# Fitting a nanobody to a charged helical surface

How does a binder grip a surface made mostly of charged side chains? This site on a bacterial surface antigen is largely helical, with a few hydrophobic residues set among arginines, lysines and carboxylates. Burying those charges costs them their water, so a binder must offer polar partners as well as a matching shape.

The target: MNDHQNEHPIHHDWRTDYSNRPYYGDLQREVPDIDYDRDLRSAYELGERERNLYGENARFEDSEPDLQTKWEEFKADSRLKWEHAKHAIKDAWDKI

The starting nanobody: EVQLVESGGGTVQPGGSLRLSCEVSGTGFRIFAIGWDRQAPGKQRELVATITSGGTIKYADSVKGRFAISRDKDKNTVYLEMNNLKPEDTAVYYCDVMAIDLVRGRGTFSWGQGTQVTVSS

In silico complex, binder last:
Amino acid sequence: MNDHQNEHPIHHDWRTDYSNRPYYGDLQREVPDIDYDRDLRSAYELGERERNLYGENARFEDSEPDLQTKWEEFKADSRLKWEHAKHAIKDAWDKI
Amino acid sequence: EVQLVESGGGTVQPGGSLRLSCEVSGTGFRIFAIGWDRQAPGKQRELVATITSGGTIKYADSVKGRFAISRDKDKNTVYLEMNNLKPEDTAVYYCDVMAIDLVRGRGTFSWGQGTQVTVSS
């Protein structure tokens, strides 16, 4: 529990790993000055939390319409459209 | 900064009822969803119920038909009514908030210290 910061820990250390992921080059081309905290953190958090809600047997592809709707709310100032953010969301979803 | 206080836990016999409350306070955020997680001894934390700002409600299969989540938007308070409680519902229950940090412009989530629910004869 982190009362002072009020944030859940992310299961995987995406801050140090995100630029090594196979989809990163496409994200960087879309947003050349891509920033982890602004653009990507919310995607990884959404993927991890939503996976826990749907359980181990849920398929990402079946959940995409719901996840897309939630991304448009949860992304805030992220510059990533769903078509790009979904790769980060799926990555976190799969790492549960 | 989001601050959460859970209350309403206690000990009841099987078949009993409890009502949990989560009071959310603080500034600089907009709530997207509020929910309840629980963690029993030796088990992983599991999501129990959630309600979004748009009013969408979801429950874990293990509590459907027995638990009801509701929200009082005027007070930023969320309730979990737990009916027909079973020994397997024994756990620490955490309020869990998914919010937009308006200062940083990003999604975030937080959870409180938890409230103990014990179901035993």
């Amino acid at each position: 529990m982190n009362d002072h910061q009020n944030e859940h820990p992310i299961h995987h250390d995406w801050r140090t790993d995100y630029s090594n992921r196979p989809y990163y080059g496409d994200l960087q081309r879309e947003v050349p000055d891509i920033d982890y905290d602004r653009d990507l953190r919310s995607a990884y958090e959404l993927g991890e939390r939503e996976r826990n809600l749907y359980g181990e047997n849920a398929r990402f592809e079946d959940s995409e319409p719901d996840l897309q709707t939630k991304w448009e709310e949860f992304k805030a100032d992220s510059r990533l459209k769903w078509e790009h953010a979904k790769h980060a969301i799926k990555d976190a979803w799969d790492k549960i | 900064e989001v601050q959460l206080v859970e209350s309403g836990g206690g000990t009841v016999q099987p078949g009993g009822s409890l009502r949990l409350s989560c009071e959310v306070s603080g500034t600089g955020f907009r709530i997207f969803a509020i929910g309840w997680d629980r963690q029993a001894p030796g088990k992983q934390r599991e999501l129990v119920a959630t309600i979004t700002s748009g009013g969408t409600i979801k429950y874990a299969d293990s509590v459907k038909g027995r638990f009801a989540i509701s929200r009082d938007k005027d007070k930023n308070t969320v309730y979990l009514e737990m009916n027909n409680l079973k020994p397997e519902d024994t756990a620490v229950y955490y309020c869990d908030v998914m919010a937009i940090d308006l200062v940083r412009g990003r999604g975030t989530f937080s959870w409180g210290q938890g409230t103990q629910v014990t179901v035993s004869s």

Residues are numbered sequentially along each chain, without an antibody numbering scheme. Every structure and every shift in binding here is computed, and none has been checked by experiment. Each step mutates the baseline, the best design so far. Mutations are always in the binder, and the residues they touch are the target's.

## The loops over the helices

In CDR1, F32 rests against the target's K70 and E73. Will F32V bind worse? No, it is predicted to bind better, and it becomes the baseline. Valine keeps the E73 contact while the binder shifts, losing the salt bridge from its R30 to E73 but hydrogen bonding to the target's N52 through framework residues E46 and L47. The smaller side chain probably allows this reseating.

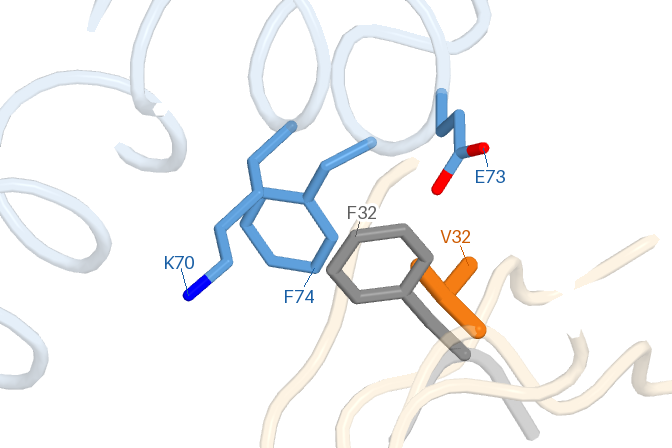
F32V beside the target's K70, E73 and F74, with the old side chain gray, the new one orange and target residues blue. These views use one predicted model apiece and draw its polar contacts as dashes; the text follows the consensus of the predictions, so the two can differ.

G107 in CDR3 just grazes the target's R41, E45, F74 and A76. Should we worry about G107R? Yes, predicted binding is far worse, and the mutation is dropped. No reliable complex emerges, perhaps because arginine needs room that the loop lacks.

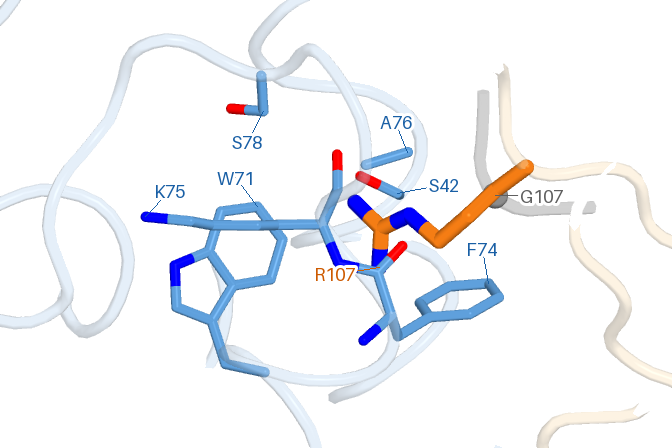
G107R laid onto the earlier pose, near the target's S42, F74, K75 and A76.

Further along CDR3, F109 lies against the target's E45, R49 and F74. What does F109L do to the bound state? It stabilises the modelled complex and is kept. Leucine retains all three partners, while the binder's T50 gains a hydrogen bond to R49 and its M98 packs against that arginine. Less bulk may let these neighbours settle closer.

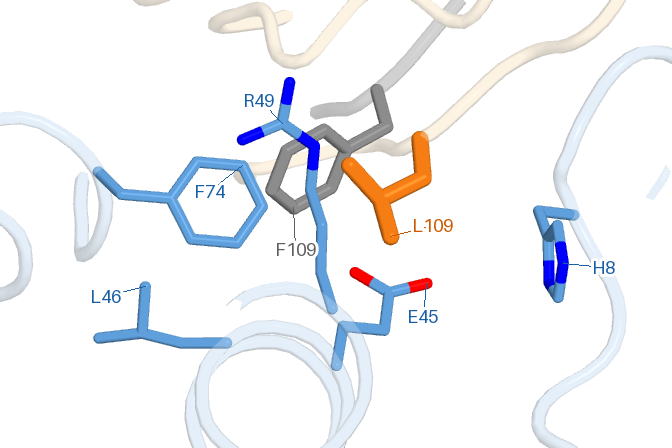
F109L among the target's H8, E45, L46, R49 and F74.

The next step combines R30S, V32F, I34T and L109F. R30 has no lasting partner, V32 touches the target's E73, I34 brushes R49, and L109 meets E45, R49 and F74. Will this variant bind worse? Yes, far worse by prediction, so the baseline stays. No dependable pose is found. Undoing both earlier gains is a plausible cause, but the four effects cannot be separated.

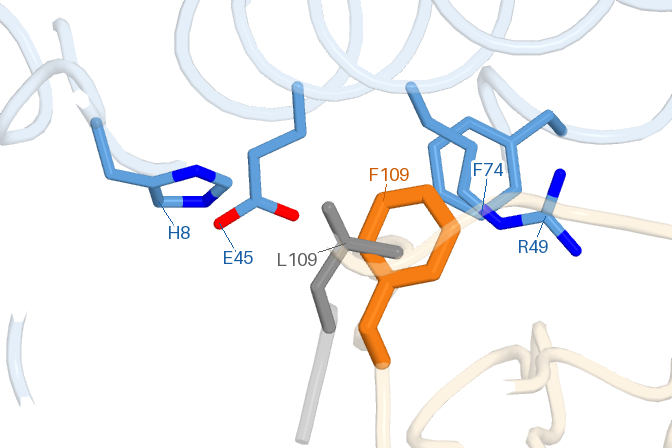
L109F with the target's H8, E45, R49 and F74.

## CDR3 and its surroundings

The binder's R106 leans on the target's D37. Is R106K a risk? Yes, binding is expected to weaken, and arginine stays. Lysine only skims D37, R41 and A76. It preserves the charge, but apparently cannot replace the broad packing surface of the guanidinium group.

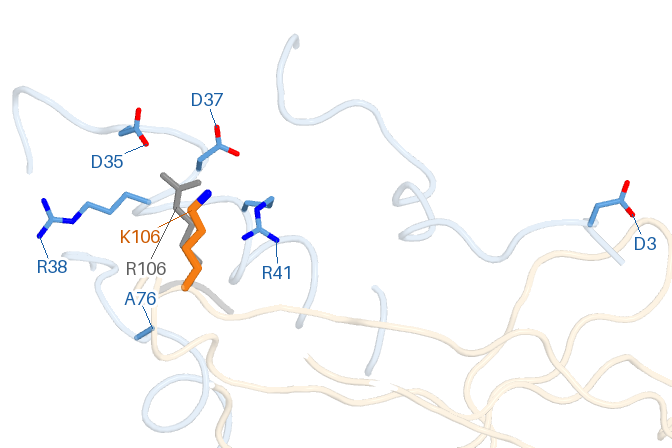
R106K near the target's D37, R38, R41 and A76.

Now take G35D, Y59L, G107D and T108L together. The old residues make only glancing contacts: G35 with the target's R49, Y59 with L53, and both G107 and T108 around E45 and F74. How does the bound state respond? It is strongly destabilised in the prediction, and the set is discarded. With no credible pose, the cause is uncertain, although an aspartate at 107 could suffer both crowding and repulsion from E45.

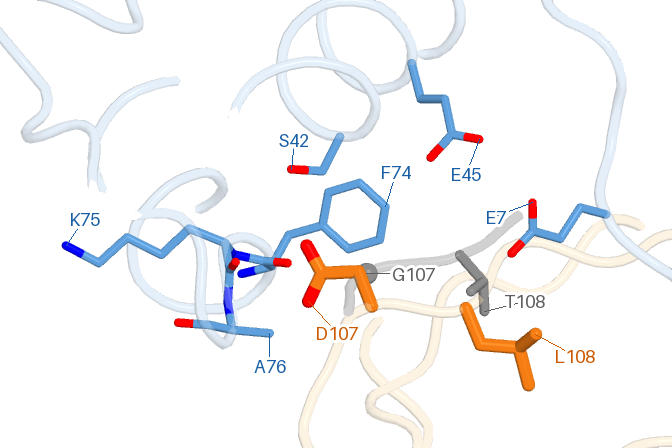
G107D and T108L laid onto the earlier pose, near the target's S42, E45, F74 and A76.

I100 in CDR3 covers the target's F74 and A76. Does I100V bind worse? No, it is predicted to bind better and joins the baseline. Valine holds both contacts, the binder's R30 now hydrogen bonds to the backbone of the target's E73, and its R106 packs against R38. Removing a methyl group may let the loops sit more snugly.

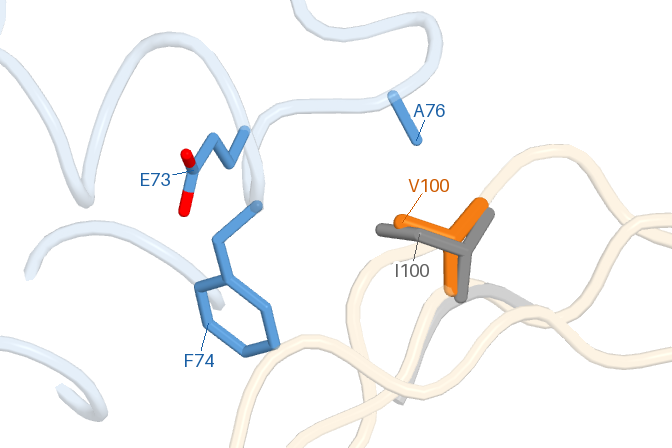
I100V beside the target's E73, F74 and A76.

## The side facing R49, L53 and K70

T50 in CDR2 hydrogen bonds to the target's R49 and packs against L53. Could T50V damage binding? Yes, the predicted loss is large, and threonine stays. Valine has nearly the same shape and still meets L53, but it has no hydroxyl for R49. That missing hydrogen bond is the likeliest explanation.

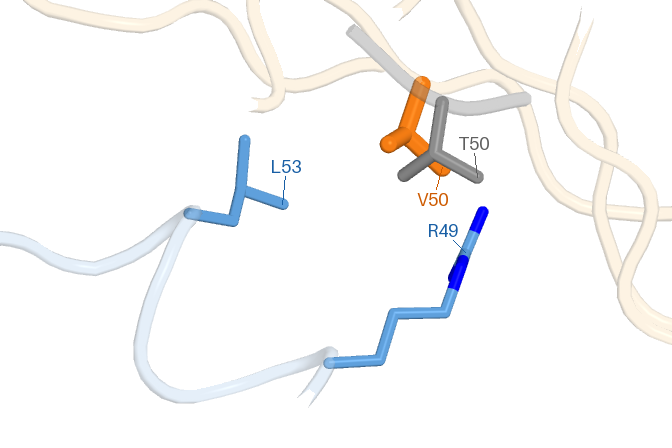
T50V with the target's R49 and L53.

I34 in CDR1 makes only light contact with the target's R49. How does I34T alone affect the bound state? The computed complex is about as stable, so the baseline is unchanged. Threonine touches R49 just as lightly, which suggests this mutation was not, by itself, behind the earlier four-mutation loss.

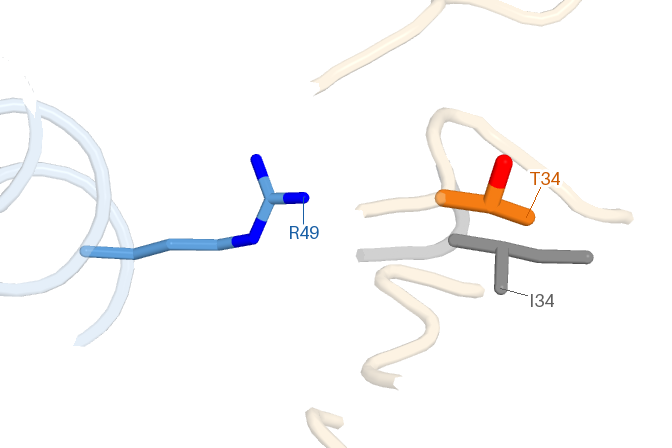
I34T near the target's R49.

T52 in CDR2 brushes the target's K70. Will T52S bind worse? No, about equally in the prediction, and it is not adopted. Serine has no persistent partner, so the original contact probably contributes little.

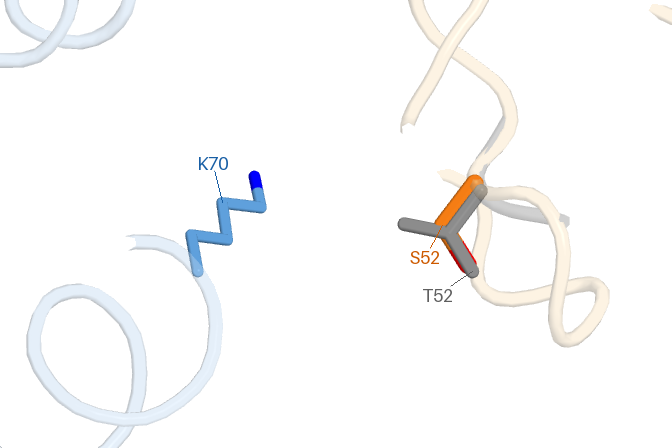
T52S near the target's K70.

Return to T50, with its hydrogen bond to the target's R49 and its packing on L53. Is T50Y cause for concern? Yes, modelled binding falls sharply, and the mutation is set aside. Tyrosine still meets L53, but it hydrogen bonds to K70 instead. The pose shifts, and the binder's L47 and K58 lose their packing on R49 and Y54, respectively. Together with valine, this suggests the position needs a hydroxyl placed where R49 can use it.

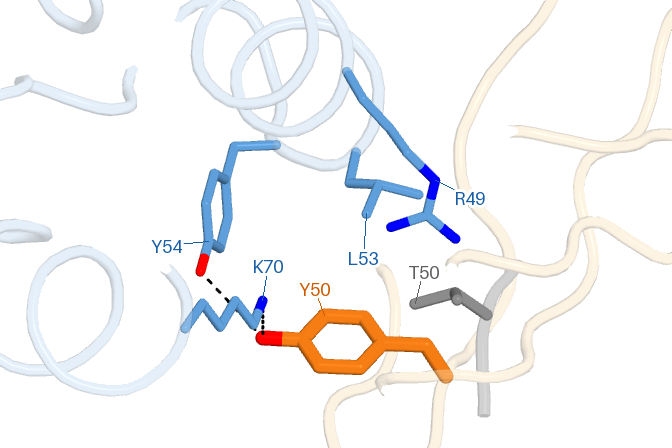
T50Y among the target's R49, L53, Y54 and K70.

## The tip and flanks of CDR3

G105 forms a backbone-to-backbone hydrogen bond with the target's D77. What does G105R mean for the bound state? Its predicted stability is essentially unaltered, and glycine stays. Arginine keeps that bond and adds packing and a salt bridge with D77. An exposed ion pair may barely repay the cost of shedding water and restraining a long side chain.

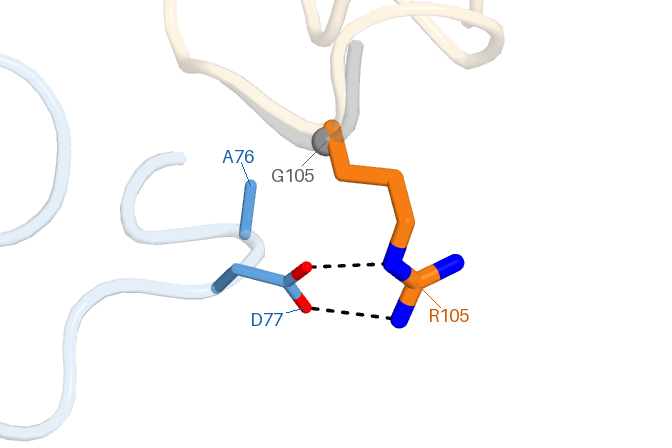
G105R beside the target's A76 and D77.

G107 lies close to the target's R41, S42, E45, F74 and A76, touching each only faintly. Does the modest mutation G107T bind worse? Yes, it is predicted to be far worse and is dropped. As with arginine, no trustworthy pose appears. Either there is little space for a side chain, or the loop needs backbone angles that favour glycine.

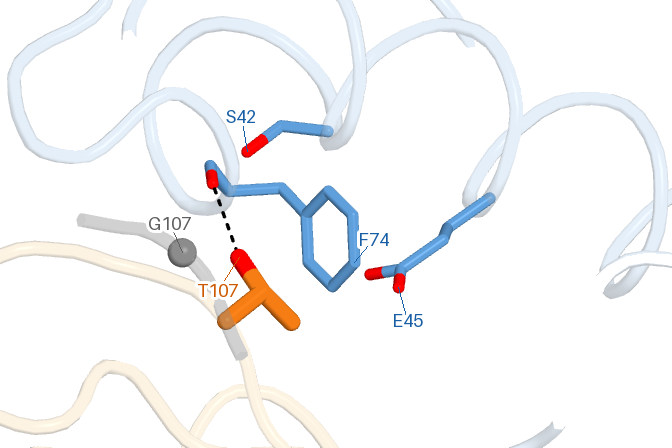
G107T with the target's S42, E45 and F74.

Next come I57T, A99F, R104L and L109V. I57 has no stable contact, A99 grazes the target's F74, R104 grazes D77, and L109 packs against E45, R49 and F74. Should so many changes worry us? No, predicted binding improves, and all four enter the baseline. V109 keeps its packing on R49 and hydrogen bonds to E45 through its backbone, while the other three remain marginal or out of contact. The binder's L47 gains packing and a backbone-to-backbone hydrogen bond with the target's N52. A closer fit may be responsible, but no single mutation can be credited.

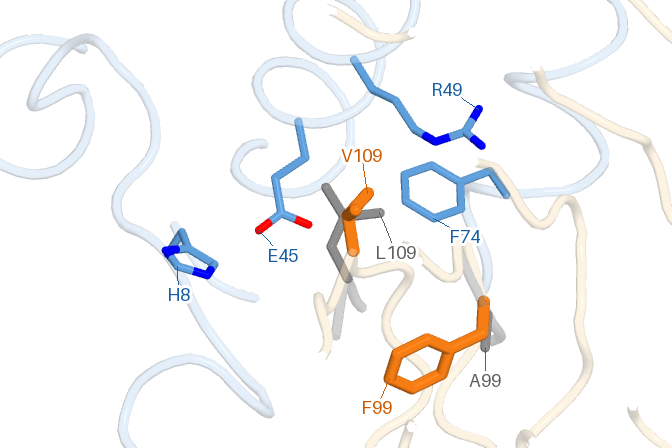
L109V and A99F with the target's H8, E45, R49 and F74.

The new F99 hardly touches the target's F74. How does F99S affect the bound state? The modelled complex is destabilised, so phenylalanine stays. Serine makes equally little contact, but the binder's T108 loses a hydrogen bond to the target's E45, and its V109 gains contacts with H8. Position 99 may act indirectly, by shaping CDR3.

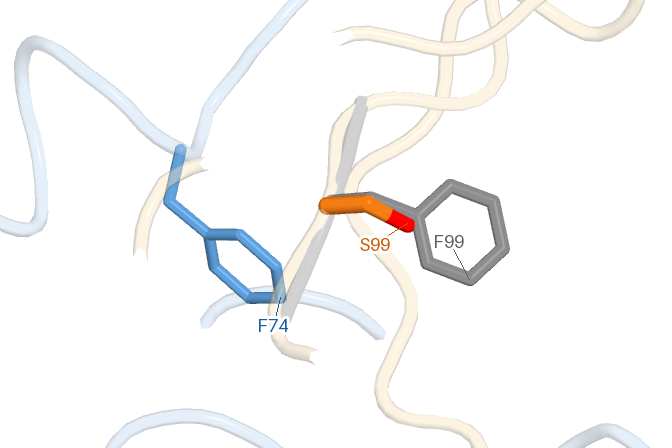
F99S near the target's F74.

## Around R49 and F74

D96, at the base of CDR3, packs against the target's R49 and forms a salt bridge with it. Will D96F bind worse? Yes, much worse by prediction, and aspartate is retained. The ring still touches R49 but cannot balance its charge. The binder's own D37 takes up a salt bridge to R49, yet its T50 loses the hydrogen bond to that arginine and its L47 the backbone bond to N52. The substitute pairing apparently cannot make up for the disrupted network.

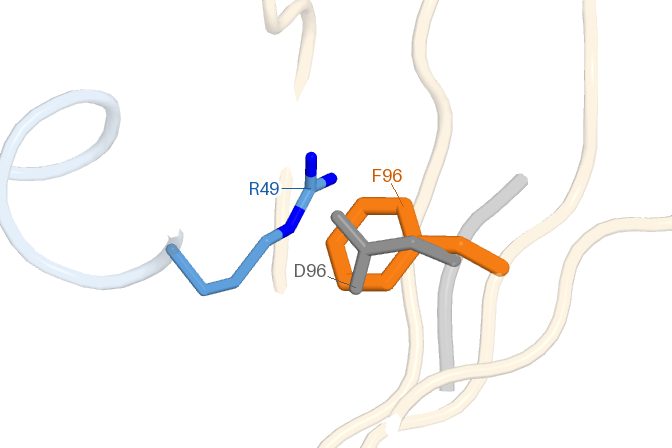
D96F against the target's R49.

Consider G35I, M98I, F99W and G107W together. M98 nestles among the target's L46, R49, K70 and F74, whereas G35 only brushes R49, F99 brushes F74, and G107 skims S42, E45, F74 and A76. Is binding in danger? Yes, the predicted drop is large, and the baseline stands. No convincing pose forms. Tryptophan at 107 is a natural suspect given the single mutations there, although the others may contribute.

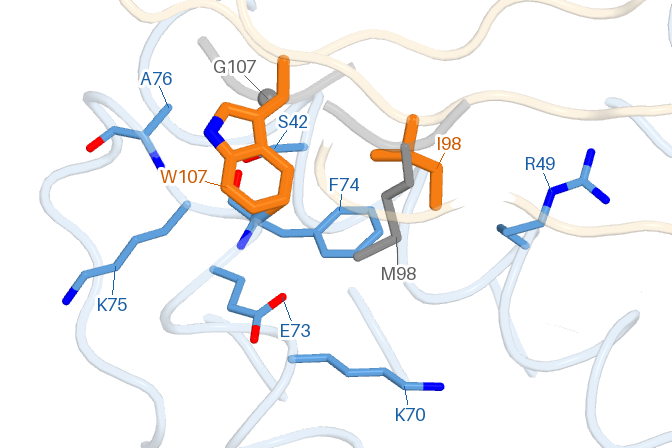
G107W and M98I laid onto the earlier pose, near the target's S42, R49, K70, F74 and A76.

What does F99W alone do to the bound state, given that F99 scarcely meets the target's F74? It lowers the computed stability and is not kept. Tryptophan adds no firm contact, and the binder's M98 loses its packing on the target's K70. Since smaller and larger replacements both disturb neighbours, phenylalanine may be a suitable size to support the loop.

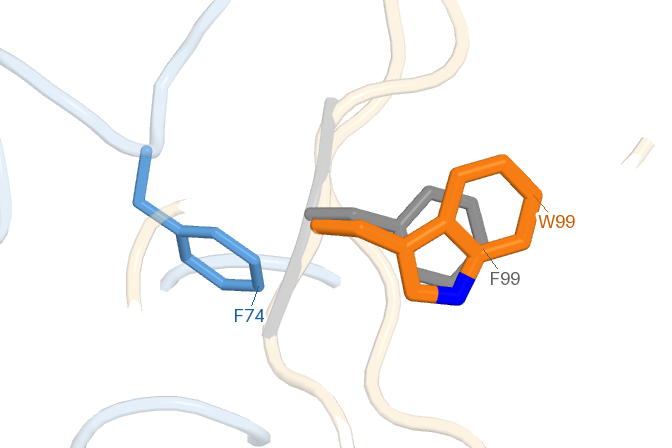
F99W near the target's F74.

## The interface as a whole

The best design carries F32V, I57T, A99F, I100V, R104L and F109V, the last reached by way of leucine. It is predicted to bind far better than the starting nanobody, with a confidently modelled interface.

Its sequence: EVQLVESGGGTVQPGGSLRLSCEVSGTGFRIVAIGWDRQAPGKQRELVATITSGGTTKYADSVKGRFAISRDKDKNTVYLEMNNLKPEDTAVYYCDVMFVDLVLGRGTVSWGQGTQVTVSS

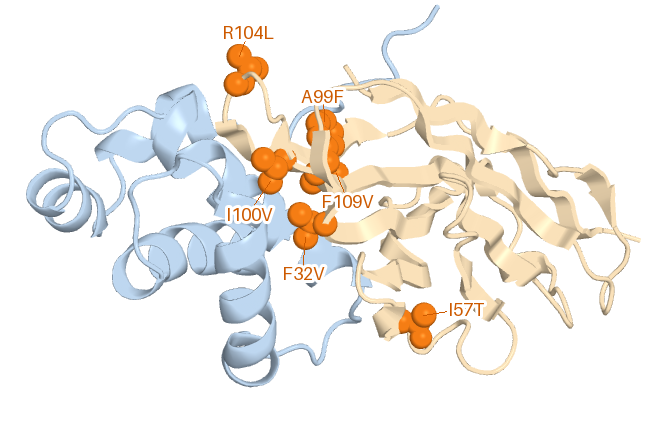
The final complex, with the target pale blue, the binder pale orange and side chains that differ from the start as orange spheres.

The predictions favour a binder that gives the target's R49 both a carboxylate at position 96 and a short hydroxyl side chain at 50. Around these they favour compact hydrophobic packing: V32 on the target's E73 and F74, V100 on F74 and A76, and V109 on R49, with M98 spanning L46, R49, K70 and F74. Backbone hydrogen bonds tie the binder's L47, G105 and V109 to the target's N52, D77 and E45, respectively.

They also favour arginine over lysine at 106, phenylalanine over serine or tryptophan at 99, and above all keeping glycine at 107. Positions 34, 52 and 105 tolerate the mutations tried without a predicted gain. What they disfavour is extra bulk at 32, 100 or 109, a side chain at 107, and the loss of R49's polar partners at 50 and 96.